Client: The target is an OmpA-like domain-containing protein from Pseudomonadota.

Target sequence: MNKLKIVGHTDDVGNPEYNQKLSEERAQSVANLFLTHGFKKENIYVIGRGSTQPYVPNTTNENRAINRRVAIVIIP

Starting nanobody: QVQLVESGGGSVQAGGSLRLSCAASGYTFNILSMAWFRQAPGKGDERVAVILLIIGKTNYADSVKGRFTISQDNAKNTVYLQMNSLKPEDTALYYCASKRFDASTGFNSNWGQGTQVTVSS

The two are predicted to dock like this:
Amino acid sequence: MNKLKIVGHTDDVGNPEYNQKLSEERAQSVANLFLTHGFKKENIYVIGRGSTQPYVPNTTNENRAINRRVAIVIIP
Amino acid sequence: QVQLVESGGGSVQAGGSLRLSCAASGYTFNILSMAWFRQAPGKGDERVAVILLIIGKTNYADSVKGRFTISQDNAKNTVYLQMNSLKPEDTALYYCASKRFDASTGFNSNWGQGTQVTVSS
Repeated sequence: MNKLKIVGHTDDVGNPEYNQKLSEERAQSVANLFLTHGFKKENIYVIGRGSTQPYVPNTTNENRAINRRVAIVIIP
Repeated sequence: QVQLVESGGGSVQAGGSLRLSCAASGYTFNILSMAWFRQAPGKGDERVAVILLIIGKTNYADSVKGRFTISQDNAKNTVYLQMNSLKPEDTALYYCASKRFDASTGFNSNWGQGTQVTVSS
């Protein structure tokens, strides 16, 4: 049975503790969609990474917008 | 912007079949689910089928279970609704919707214009 890893991210604006919580909340929001459609809770991993894993450098407003994201990974 | 275009509607006698298509175009990244709704005159909208595109999981309204099947072609950003054993009460405007998650704004939905299905007895 496939499992899902749902990872939330922020840009570097704000303090790390706030960004960690925000990233977790973003990931949980996406997870809730899967849960309401019958996906099992034990098969979903929700992870917040705050600003610690930028996809691109936080040097422009455009790049910061890219870093504000949720990634979904299918784990076989 | 995501644009959704439905096709395949028409008139059919009770007991017949139709296959609807919903093609998504434009900004289709991160679409998480697609659904078929229907609206009969004077009635509210009913979600008849939904598919989670990443894993292909489906759900159906009780009124269509066993008769309708939603499926996907990810290569073409298209979902289908196969409608079998049609009844006059299935007469409605059928339209599709997409749901996408944007980290800045949350969930976003887009809606098609719809395709008419008419089932005569």

Consultant: The structures and changes in binding discussed here all come from computation, not measurement.

Client: Numbering each chain sequentially, what does L52I do in the nanobody's CDR2?

Consultant: It underperforms in silico. Leu52 rests against the target's Phe34 and His37, whereas the isoleucine mutant cannot be placed with confidence. The two side chains are equally large, so branching closer to the backbone probably suits this helix surface less well.

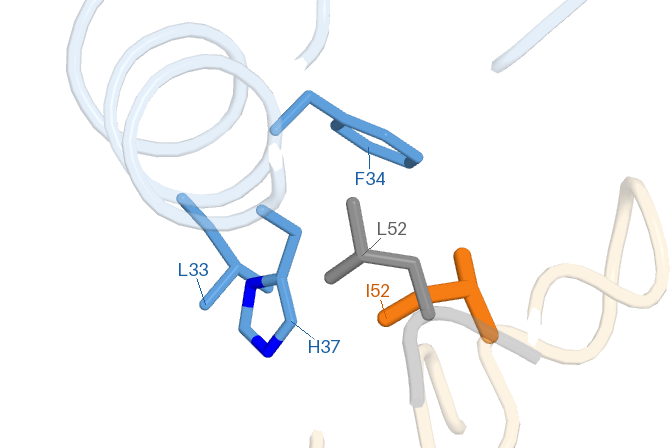
L52I beside target Leu33, Phe34 and His37, with the old side chain gray, the new one orange and target residues blue. Throughout, dashed lines are the polar contacts of just the one model drawn; the text counts only contacts that most of the models share.

Client: And F107Y, in CDR3?

Consultant: This mutant ranks lower. Phe107 lies on Ser29 and Leu33 of the target helix, and tyrosine leaves the binding geometry uncertain. Its extra hydroxyl may find neither room nor a hydrogen-bond partner.

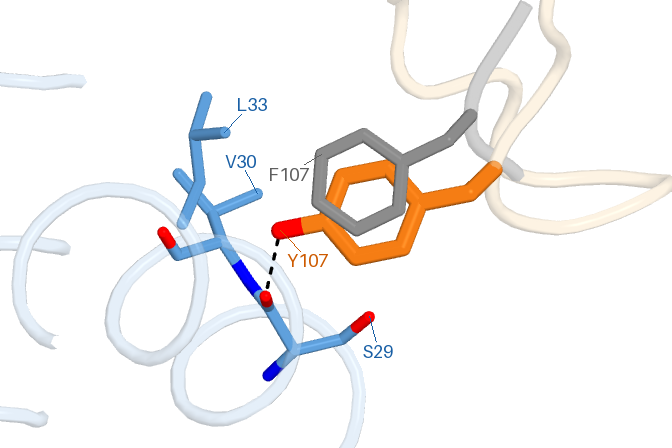
F107Y with target Ser29, Val30 and Leu33.

Client: What about F107I?

Consultant: Predicted affinity rises. Ile107 keeps the contact with target Ser29 and touches Val30 instead of Leu33. Nearby, the binder's Leu32 reaches Val30 and its Lys99 reaches Leu33. Binder Phe101 exchanges target Ser29 for Arg26, which Ala103 releases. A smaller hydrophobic side chain seems to let the loops settle around the helix. The parent sequence now carries F107I.

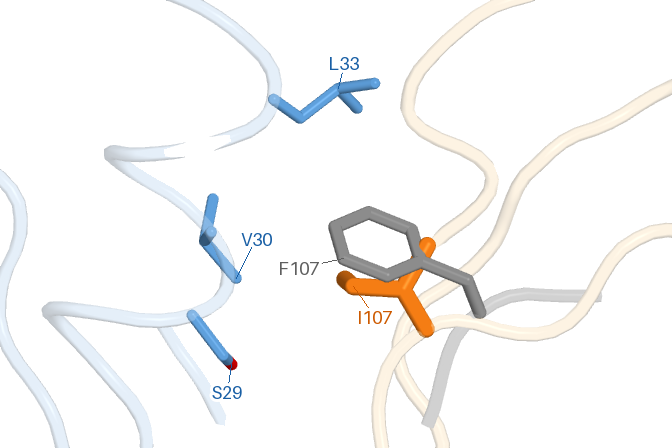
F107I with target Ser29, Val30 and Leu33.

Client: How does L32E in CDR1 fare?

Consultant: It is predicted to be strongly deleterious. Leu32 covers the target's Val30 and Leu33, and glutamate yields no dependable model of the complex. Burying a charge against those hydrocarbon side chains would mean stripping away its water with little in return.

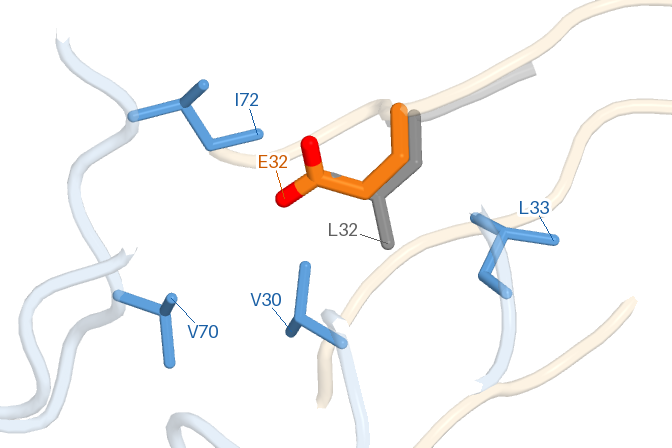
L32E near target Val30, Leu33, Val70 and Ile72.

Client: What happens with F101K+A103V, both in CDR3?

Consultant: The mutant ranks far lower, and its position on the target is unresolved. In the parent sequence, Phe101 spans the target's helix residues Arg26 and Val30 and strand residues Arg69 and Val70, while Ala103 touches Arg68. Lysine could be repelled by the arginines, or valine could crowd the loop, but the effects cannot be separated.

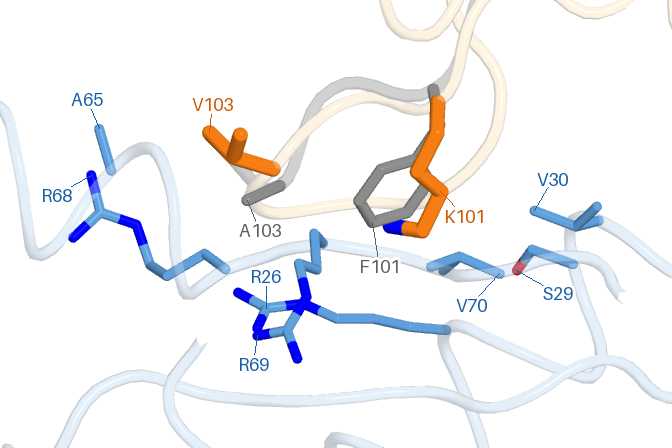
F101K+A103V among target Arg26, Val30, Arg68, Arg69 and Val70.

Client: And F101E on its own?

Consultant: Predicted affinity falls sharply, with no reliable arrangement of the two proteins. Glutamate could in principle pair with target Arg26 or Arg69, but it gives up the ring that covers Val30 and Val70. Nonpolar packing appears to matter more here than complementary charge.

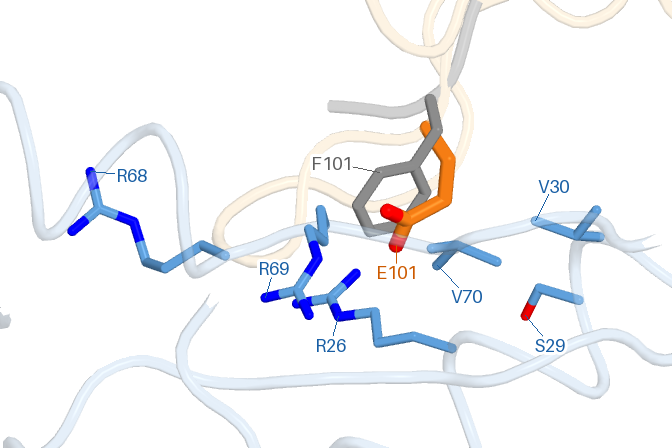
F101E among target Arg26, Val30, Arg69 and Val70.

Client: What does I107T do?

Consultant: It is expected to reduce affinity. Ile107 sits against target Ser29 and Val30, while the contacts of threonine cannot be established. Threonine branches in the same way but is shorter and polar. Like the tyrosine result, this suggests that a hydroxyl is unhelpful here.

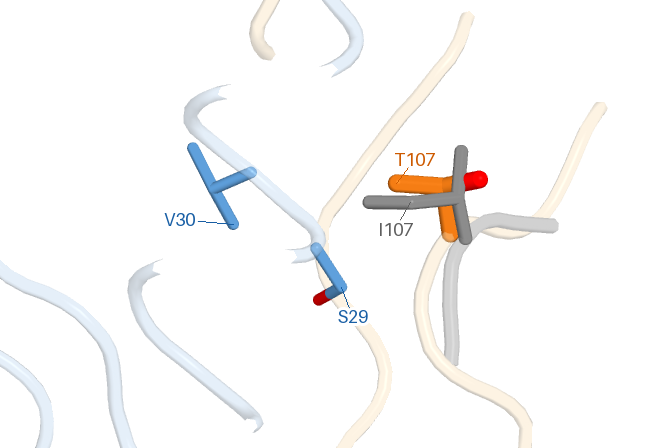
I107T with target Ser29 and Val30.

Client: How about K57F, in CDR2?

Consultant: It outperforms the parent sequence in silico. Lys57 touches only Phe39 in a target loop, whereas Phe57 covers Gly38 as well. A flat ring plausibly suits an aromatic neighbor and the exposed backbone of a glycine. Elsewhere, binder Ser33 gains a hydrogen bond to target His37, framework Arg47 gains one to the backbone of target Thr36, and binder Ile55 meets target Leu4. K57F joins F107I in the parent sequence.

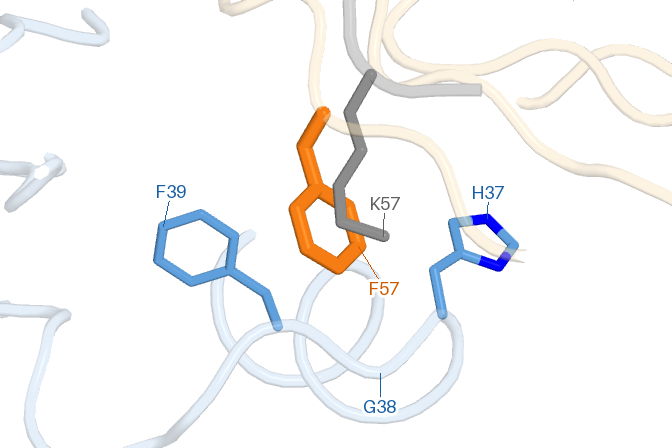
K57F with target His37, Gly38 and Phe39.

Client: What is the prediction for F101G?

Consultant: It is highly deleterious in silico, and no trustworthy binding mode emerges. Glycine has no side chain to replace the ring lying across target Arg26, Val30, Arg69 and Val70. It probably leaves a gap and also makes CDR3 more flexible.

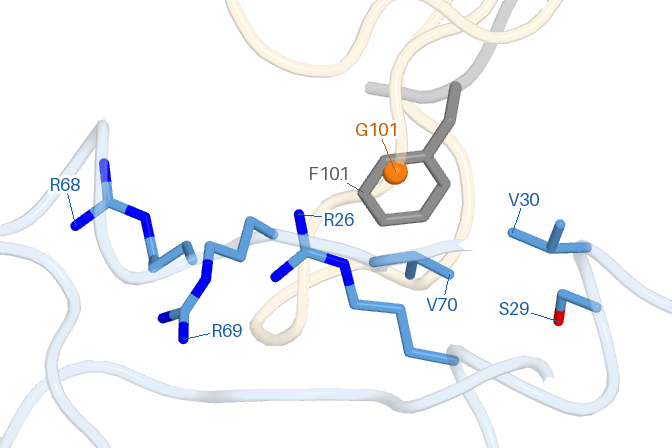
F101G with target Arg26, Val30, Arg69 and Val70.

Client: And S33P, in the binder's CDR1?

Consultant: That mutant ranks much lower. Ser33 hydrogen-bonds to target His37, while the proline version has no well-defined placement. Proline cannot supply that bond, and its rigid ring may distort the backbone next to binder Leu32.

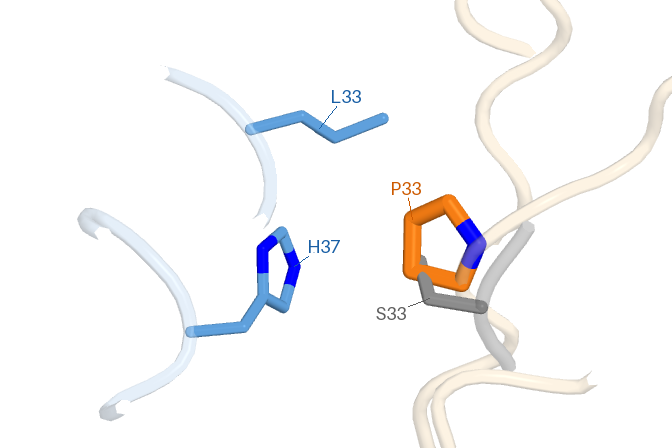
S33P near target Leu33 and His37.

Client: What comes of S33T+F101M?

Consultant: The pair underperforms in silico. Binder Thr33 leans on target Leu33 and Phe34 instead of bonding to His37. Met101 retains target Arg26, Val30 and Val70 but misses Arg69. The backbone of binder Ala103 gains a hydrogen bond to Arg26, yet Ile107 leaves Ser29 and Val30. Flexible methionine may partly stand in for the ring, though neither swap can be judged alone.

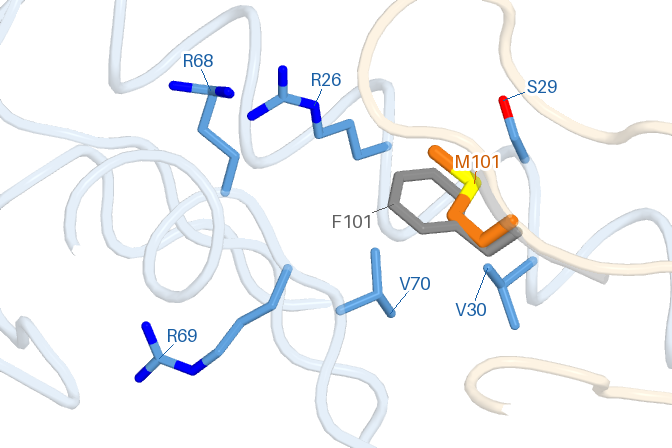
F101M, one swap of the pair, with target Arg26, Val30, Arg69 and Val70.

Client: How does F101L compare with the parent sequence?

Consultant: It is expected to reduce affinity greatly. Leu101 still meets target Val30 and Val70 but loses Arg26 and Arg69, and binder Ile107 slips off Val30. A new hydrogen bond from the Ala103 backbone to target Arg26 is not enough to compensate. Being hydrophobic seems insufficient without the reach and flat face of phenylalanine.

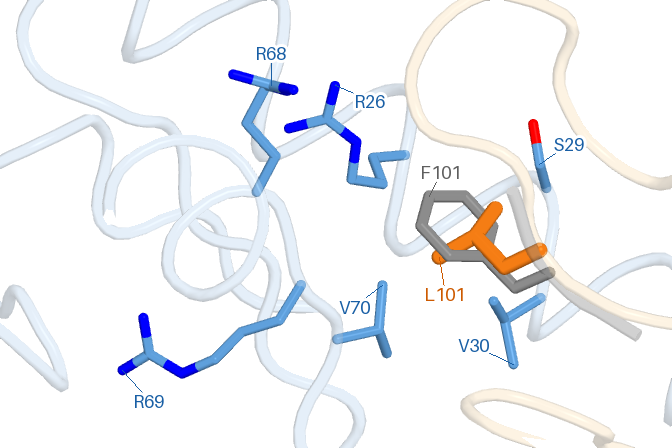
F101L with target Arg26, Val30, Arg69 and Val70.

Client: What about N59Y, in CDR2?

Consultant: Predicted affinity falls steeply. Like Asn59, tyrosine hydrogen-bonds to the backbone of target His37, and it also presses against that residue, while binder Ile55 picks up target Phe34. However, binder Ser33 loses its bond to His37, and Arg47 loses its bonds to both His37 and the Thr36 backbone. The bulky ring probably disturbs this polar network at the end of the helix.

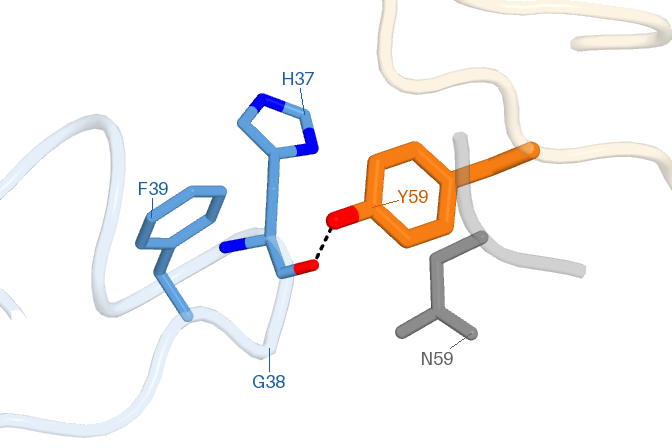
N59Y with target His37, Gly38 and Phe39.

Client: And F57Y?

Consultant: It ranks below the parent sequence. Tyr57 stays on target Phe39 and adds a hydrogen bond to the His37 backbone, but gives up Gly38. Binder Ile55 again gains target Phe34, and the same bonds from binder Ser33 and Arg47 disappear. The new hydrogen bond appears to come at the expense of a better arrangement.

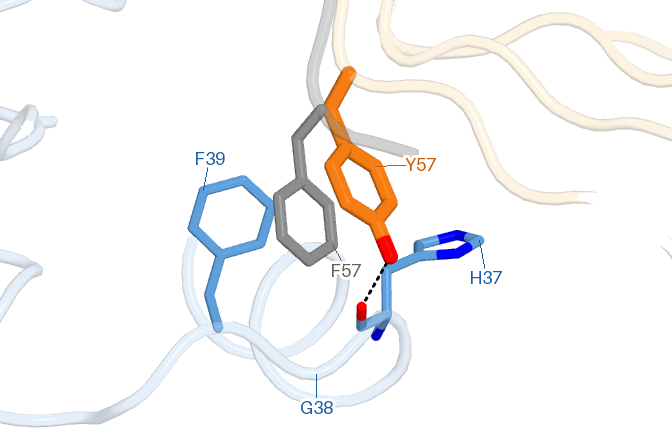
F57Y with target His37, Gly38 and Phe39.

Client: What does V50L do in CDR2?

Consultant: It underperforms by a wide margin in silico. Both valine and leucine touch target His37, so the visible changes lie around them. Binder Ser33 loses its bond to His37, Arg47 loses its bond to the Thr36 backbone, and Phe57 lifts off Gly38. One extra carbon may be enough to push this part of the target away.

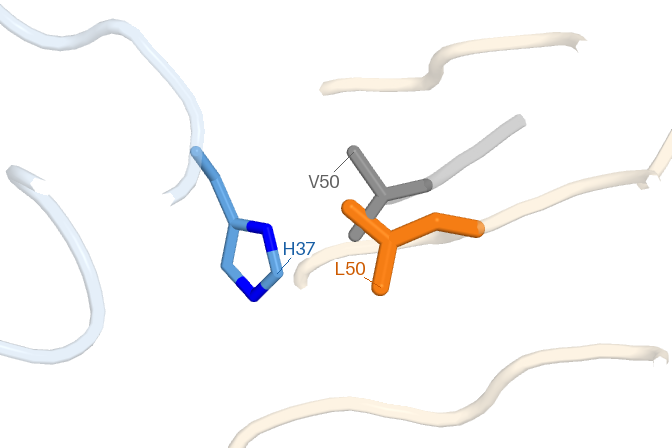
V50L against target His37.

Client: How does F101I fare?

Consultant: This mutant ranks far lower. Ile101 reaches the target's Val30 and Val70 but neither Arg26 nor Arg69, and binder Ile107 loses target Ser29. As with leucine, a branched aliphatic side chain seems to fill only part of the space that the ring occupies.

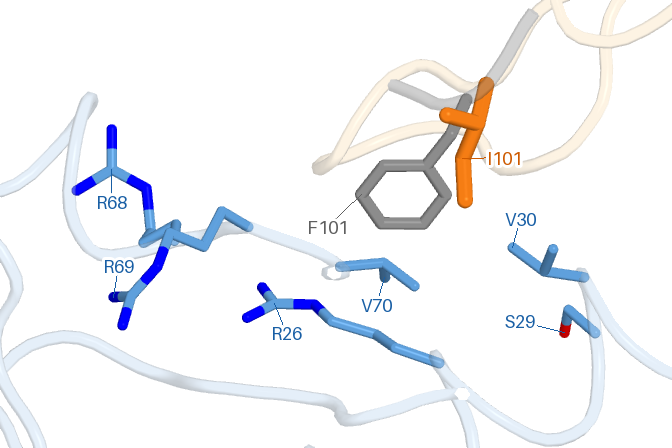
F101I with target Arg26, Val30, Arg69 and Val70.

Client: What about I55V+K99H, in CDR2 and CDR3?

Consultant: Together they are predicted to be beneficial. Ile55 touches target Leu4, Phe39 and Ile74, whereas Val55 keeps only Leu4, and binder Ile54 loses target Ile72. His99 lies on target Leu33, just as Lys99 does. These contacts do not explain the gain. A largely neutral ring might suit a leucine better than a charged chain does, but neither swap is tested alone. Both enter the parent sequence.

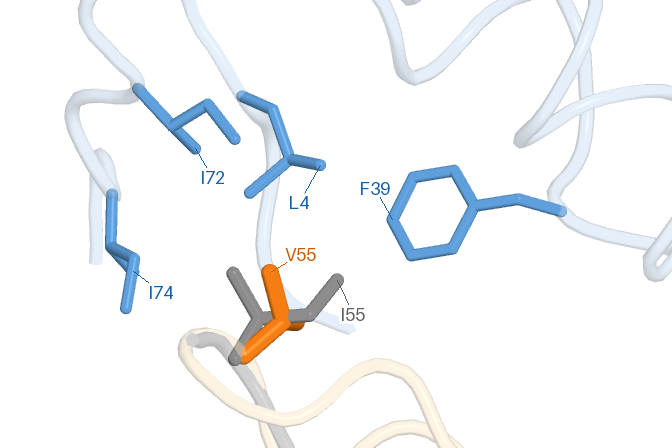
I55V, one swap of the pair, with target Leu4, Phe39, Ile72 and Ile74.

Client: Which design comes out best overall?

Consultant: The one carrying I55V+K57F+K99H+F107I. It ranks far higher than the starting nanobody, and its predicted interface is moderately confident.

Final sequence: QVQLVESGGGSVQAGGSLRLSCAASGYTFNILSMAWFRQAPGKGDERVAVILLIVGFTNYADSVKGRFTISQDNAKNTVYLQMNSLKPEDTALYYCASHRFDASTGINSNWGQGTQVTVSS

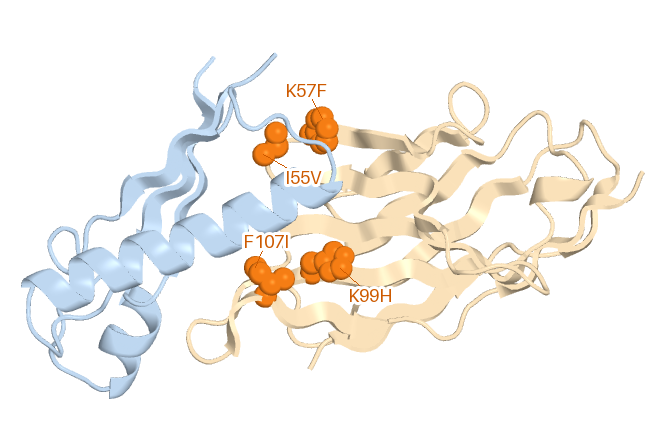
The whole final complex, with the target pale blue, the binder pale orange and side chains that differ from the start shown as orange spheres.

Client: So what does this target want from a binder?

Consultant: The predictions favor nonpolar cover along the helix and its neighboring strand. Phenylalanine at binder position 101 bridges target Arg26, Val30, Arg69 and Val70, and every mutant that replaces it ranks lower. Binder Leu32 and Ile107 cover target Val30 and Leu33, with isoleucine preferred over phenylalanine, tyrosine or threonine at 107. Leucine is favored over isoleucine at 52, against target Phe34 and His37.

Around target His37, the predictions favor compact side chains at binder Ser33, Val50 and Asn59, preserving the hydrogen bonds made by Ser33, Asn59 and Arg47. Just beyond, phenylalanine at 57 suits target Gly38 and Phe39 better than lysine or tyrosine. Binder Val55 and His99 are supported only as a pair.

They argue against charge at 32 or 101, proline at 33, extra bulk at 50 or 59, and a hydroxyl at 57 or 107. A new hydrogen bond is not expected to help when it displaces the contacts around it.